# An antibody Fv against acylphosphatase

The antibody covered a patch of acylphosphatase made up of several loops, their neighbouring strands and part of a helix. All structures and outcomes here were computed rather than measured.

Target sequence: MIRRRVVVSGDVQGVFFRDTCRRTAEKHGVAGWVRNLPDGAVEAVFEGEPERVQQLVDWAGEGPPMATVNTVSVHEEEPEGTRGFEIRPSPGGF

Starting design: VH: QVQLVQSGAEVKKPGASVKVSCKASGYTFISFNIHWVRQAPGQGLEWMGRILPLTGITKYAPRLQDRVTMTRDTSTSTVYMELSSLRSEDTAVYYCARRDEDHDSIAYWGQGTTVTVSS VL: DVVMTQSPLSLPVTLGQPASISCKSSQSLALIPGMHPLNWFQQRPGQSPRRLIYEASNRSSGVPDRFSGSGSGTDFTLKISRVEAEDVGVYYCMQNYQDPLTFGQGTRLEIK

Numbering ran sequentially along each chain, without an antibody scheme. In the starting model, light-chain residues surrounded target Phe16 and reached target Pro65 and Met66. The heavy chain formed salt bridges with target Asp11 and rested against target Phe94. Each mutant was made from, and compared with, the working design, meaning the best variant so far.

## Light-chain CDR-L1 and heavy-chain CDR-H2

After light-chain p.Gly34Asn, the binder was predicted to bind about as before. Neither glycine nor asparagine kept a stable contact with the target from this CDR-L1 position, and glycine stayed.

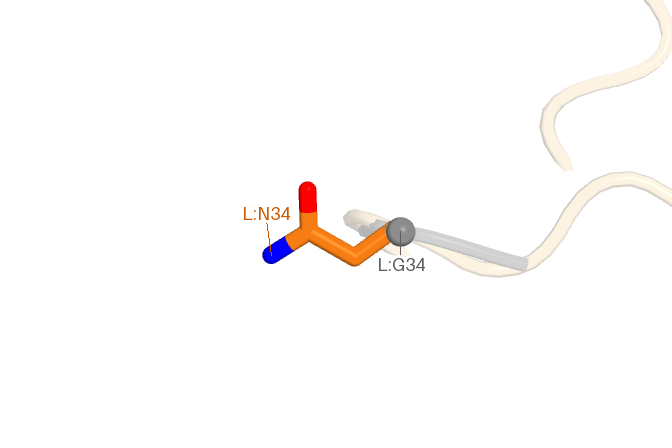
Light-chain p.Gly34Asn, with the old side chain gray and the new orange; target residues, blue in close-ups, were too distant to draw here. Throughout, dashed lines are the polar contacts of just the one model drawn; the text goes by what most predictions agree on, which may be fewer bonds.

The predicted affinity for heavy-chain p.Arg50Val went down. The CDR-H2 arginine had formed a salt bridge with target Asp11, whereas the valine mutant could not be placed reliably on the target. A short, uncharged side chain probably could not replace that pairing, and arginine was retained.

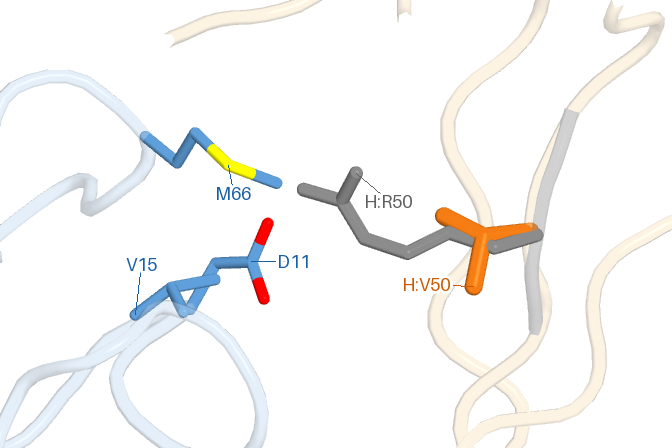
Heavy-chain p.Arg50Val laid onto the earlier design's pose, with target Asp11, Val15 and Met66.

## Around target Met66 and Phe94

Carrying light-chain p.Leu101Trp, the binder formed a far weaker modelled interaction than the working design. The CDR-L3 leucine had only grazed target Met66, and tryptophan left the binding arrangement uncertain. Its bulky ring may have crowded the interface, and it was discarded.

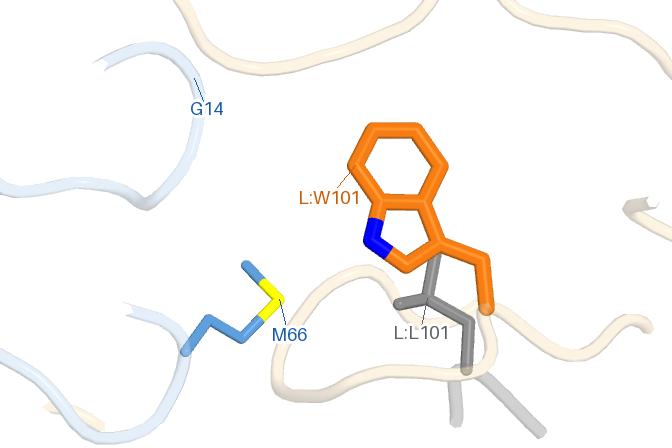
Light-chain p.Leu101Trp with target Gly14 and Met66.

The takeaway for heavy-chain p.Ile30Thr was that predicted binding held steady. Isoleucine in CDR-H1 lay against target Phe94, and the smaller, more polar threonine lost that contact, suggesting it contributed little. The working design was unchanged.

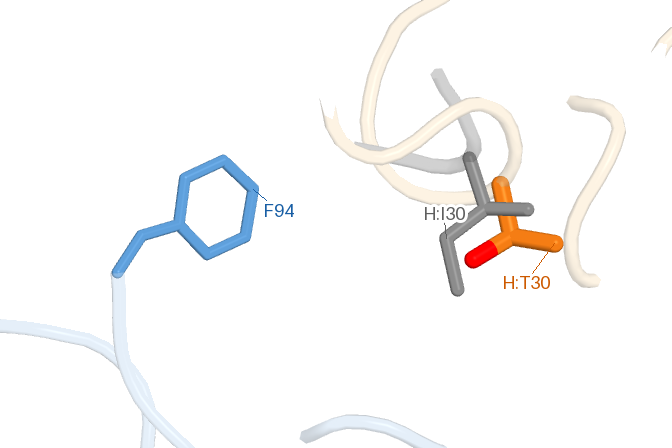
Heavy-chain p.Ile30Thr with target Phe94.

The computed effect of light-chain p.Leu101Gly on binding was neutral. Removing the side chain ended the faint contact with target Met66 at no evident cost, so this position seemed to tolerate empty space better than extra bulk. Leucine stayed.

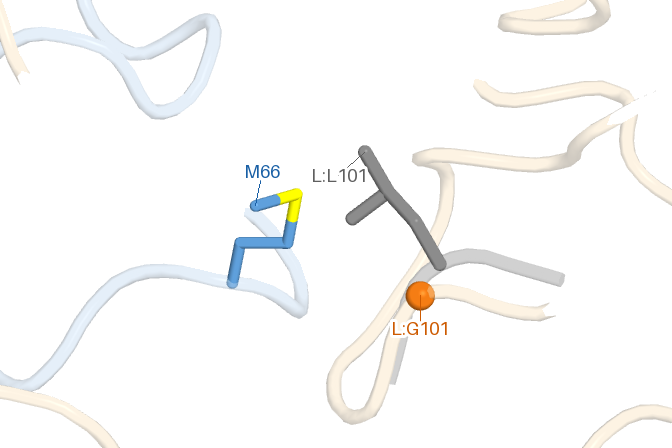
Light-chain p.Leu101Gly with target Met66.

After heavy-chain p.Ile30Val, the binder was expected to bind much as before. Valine, also branched and hydrophobic, preserved the packing against target Phe94, but offered no advantage and was not adopted.

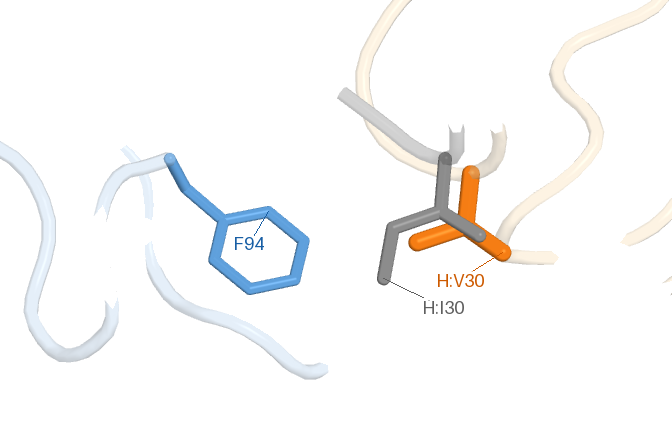
Heavy-chain p.Ile30Val with target Phe94.

## The CDR-L1 and CDR-H1 loops

Light-chain p.Gly34Ala registered a drop in predicted affinity and was set aside. Glycine had made no lasting target contact, and the alanine mutant gave no dependable model of the complex, so contacts did not explain the loss. Because asparagine was tolerated, the loop may need a backbone conformation that glycine and asparagine adopt more readily than alanine.

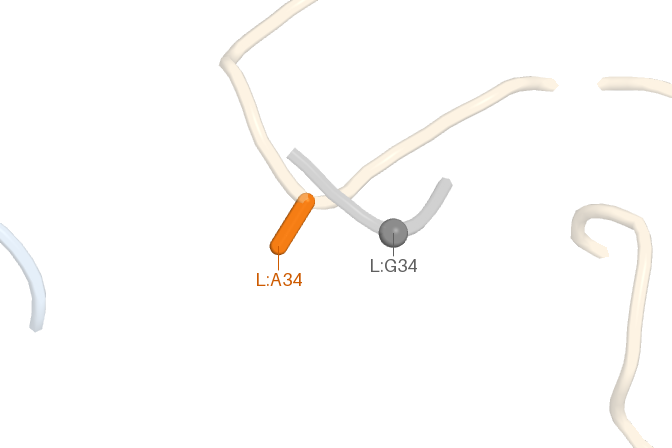
Light-chain p.Gly34Ala, with no target residue near enough to draw.

Carrying heavy-chain p.Ser31Lys, the binder formed a stronger predicted interaction than the working design. Serine had packed against target Phe94; lysine kept that contact and added a hydrogen bond to the same residue's backbone. Its length presumably let the hydrocarbon stem pack while the amino group reached a partner. This mutant became the working design.

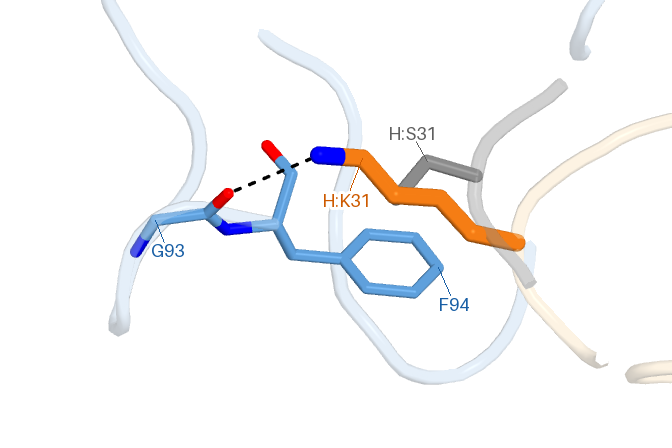
Heavy-chain p.Ser31Lys with target Gly93 and Phe94.

For light-chain p.Met35Phe, the upshot was little change in computed binding. Methionine touched target Phe16 and Asp19, and phenylalanine extended this to target Arg23, while heavy-chain Arg99 gained contact with target Gly14. The extra contacts brought no clear benefit, and the substitution was not carried forward.

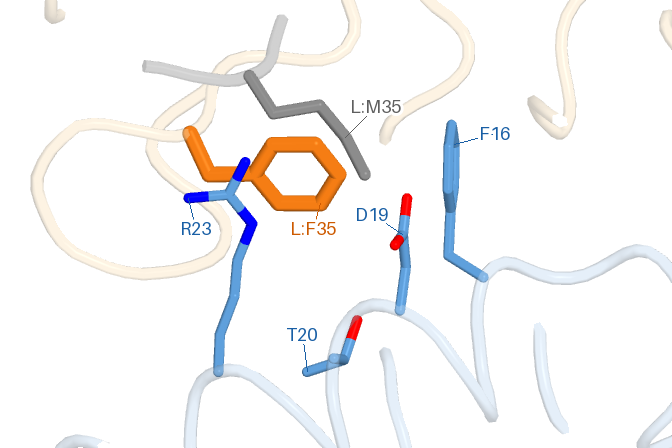
Light-chain p.Met35Phe with target Phe16, Asp19, Thr20 and Arg23.

Judged against the working design, light-chain p.Pro37Leu had a neutral effect on predicted binding. Both proline and leucine sat against target Phe16, whose ring apparently accepted either nonpolar neighbour. Proline remained.

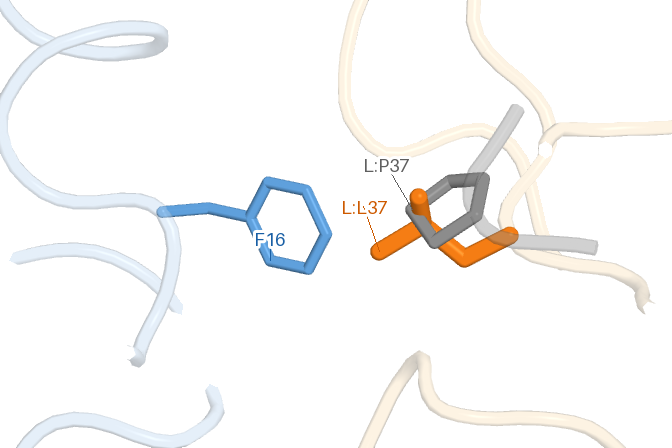
Light-chain p.Pro37Leu with target Phe16.

## Heavy-chain contacts with target Asp11 and Phe94

After heavy-chain p.Arg50Phe, the binder was predicted to bind far more loosely. The arginine that paired with target Asp11 was gone, and no credible binding orientation emerged. With both small and large hydrophobic replacements faring worse, the site probably depended on arginine's charge and hydrogen bonding more than its volume. Arginine was kept.

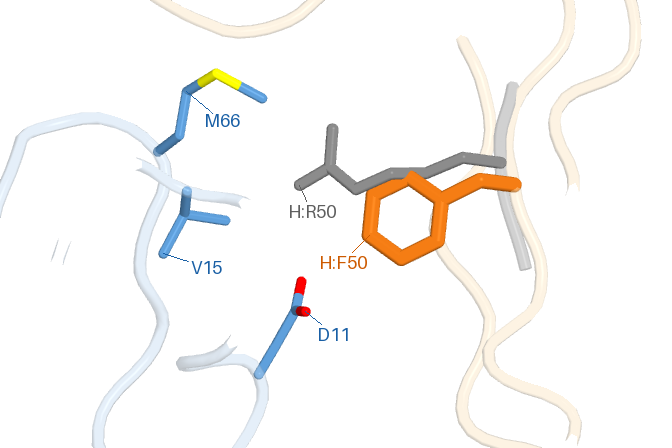
Heavy-chain p.Arg50Phe with target Asp11, Val15 and Met66.

Computed affinity fell with heavy-chain p.Lys31Val. Valine still touched target Phe94, but its side chain could not make lysine's hydrogen bond to the backbone. Serine had likewise offered only packing, which pointed to that bond as the likely source of lysine's advantage. Lysine stayed.

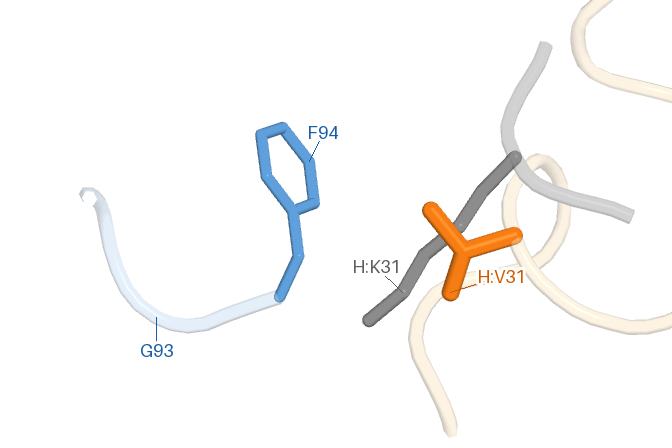
Heavy-chain p.Lys31Val with target Gly93 and Phe94.

## The CDR-L3 and CDR-H3 loops

Carrying light-chain p.Asn96Met, the binder formed a far stronger modelled interaction than the working design. Asparagine had contacted target Phe16, whereas methionine spanned target Phe16 and Met66. A flexible, nonpolar side chain plausibly suited this hydrophobic patch better than an amide. Salt bridges also appeared between heavy-chain Asp104 and target Arg18, and between light-chain Glu55 and target Arg23, so the gain may not have been wholly local. The substitution joined heavy-chain Lys31 in the working design.

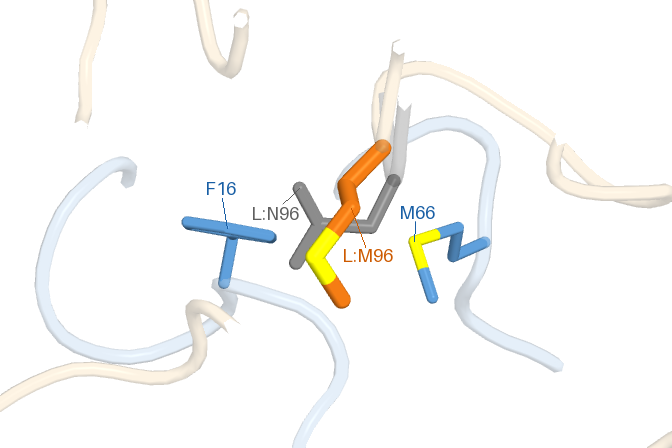
Light-chain p.Asn96Met with target Phe16 and Met66.

The takeaway for heavy-chain p.Arg99Met was that expected binding stayed level. The CDR-H3 arginine had sat near the similarly charged target Arg18, while methionine only brushed target Gly14. Heavy-chain Asn33 gained a hydrogen bond to the backbone of target Gln13, but heavy-chain Asp104 lost its bond to the backbone of target Val15 and its salt bridge with target Arg18. These losses may have offset any relief from repulsion, and arginine remained.

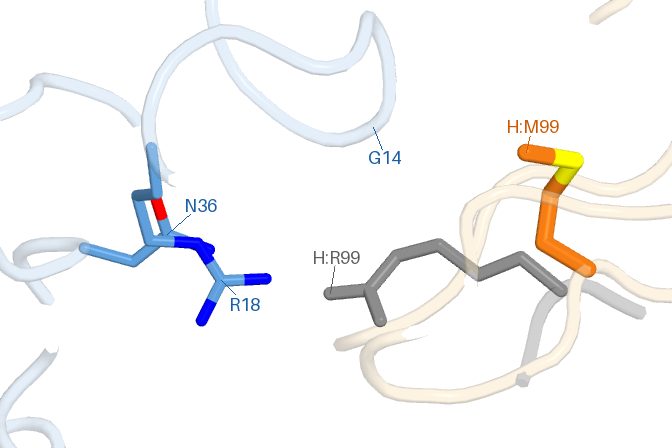
Heavy-chain p.Arg99Met with target Gly14, Arg18 and Asn36.

## CDR-L1 against the target helix

The predicted effect of light-chain p.Met35Asp on binding was a large reduction. In the working design, methionine now lay against target Phe16, Asp19 and Arg23; with aspartate, the complex could not be modelled with confidence. Trading hydrophobic packing for a negative charge beside target Asp19 was the likely problem, and the mutant was dropped.

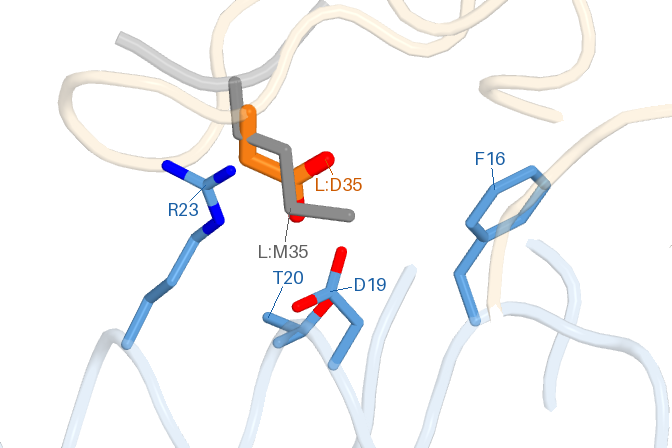
Light-chain p.Met35Asp laid onto the earlier design's pose, with target Phe16, Asp19, Thr20 and Arg23.

After light-chain p.Met35Phe, this time alongside light-chain Met96, the binder was predicted to bind more tightly. Both side chains touched target Phe16, Asp19 and Arg23, so contact partners alone did not explain the gain. The same substitution had been neutral with light-chain Asn96, suggesting that Met96, which also met target Phe16, let the aromatic ring fit better. Phenylalanine was adopted.

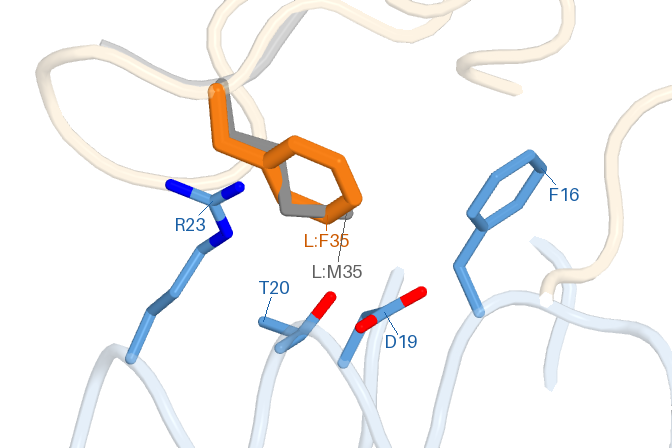
Light-chain p.Met35Phe with target Phe16, Asp19, Thr20 and Arg23.

## The whole interface

The best design of the series combined heavy-chain p.Ser31Lys with light-chain p.Met35Phe + p.Asn96Met. Its predicted binding ranked far above that of the start, and its interface was modelled with confidence.

Final design: VH: QVQLVQSGAEVKKPGASVKVSCKASGYTFIKFNIHWVRQAPGQGLEWMGRILPLTGITKYAPRLQDRVTMTRDTSTSTVYMELSSLRSEDTAVYYCARRDEDHDSIAYWGQGTTVTVSS VL: DVVMTQSPLSLPVTLGQPASISCKSSQSLALIPGFHPLNWFQQRPGQSPRRLIYEASNRSSGVPDRFSGSGSGTDFTLKISRVEAEDVGVYYCMQMYQDPLTFGQGTRLEIK

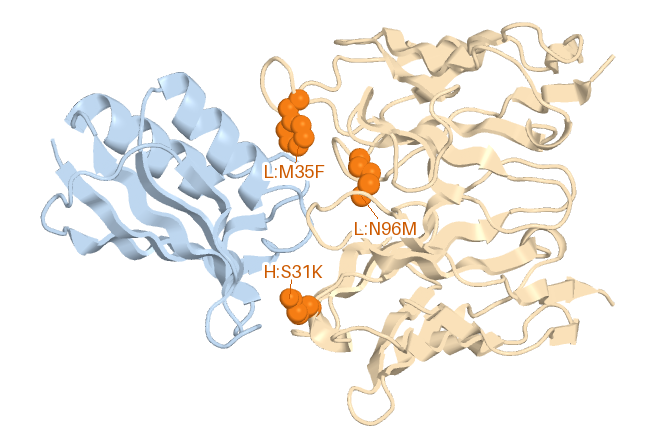
The final complex, with the target pale blue, the binder pale orange and side chains that differ from the start as orange spheres.

The predictions favored a hydrophobic cluster around target Phe16: a flexible methionine at light-chain 96 that also reached target Met66 and, in its company, phenylalanine at light-chain 35. On the heavy chain, they favored arginine at 50 to pair with target Asp11, and lysine at 31 to reach the backbone of target Phe94. Heavy-chain Lys59 and Asp104 also formed modelled salt bridges, though neither was varied.

Heavy-chain 30 and 99 and light-chain 37 tolerated the replacements tried. The predictions argued against hydrophobic residues at heavy-chain 50, short side chains at heavy-chain 31, a negative charge at light-chain 35, tryptophan's bulk at light-chain 101 and alanine at light-chain 34.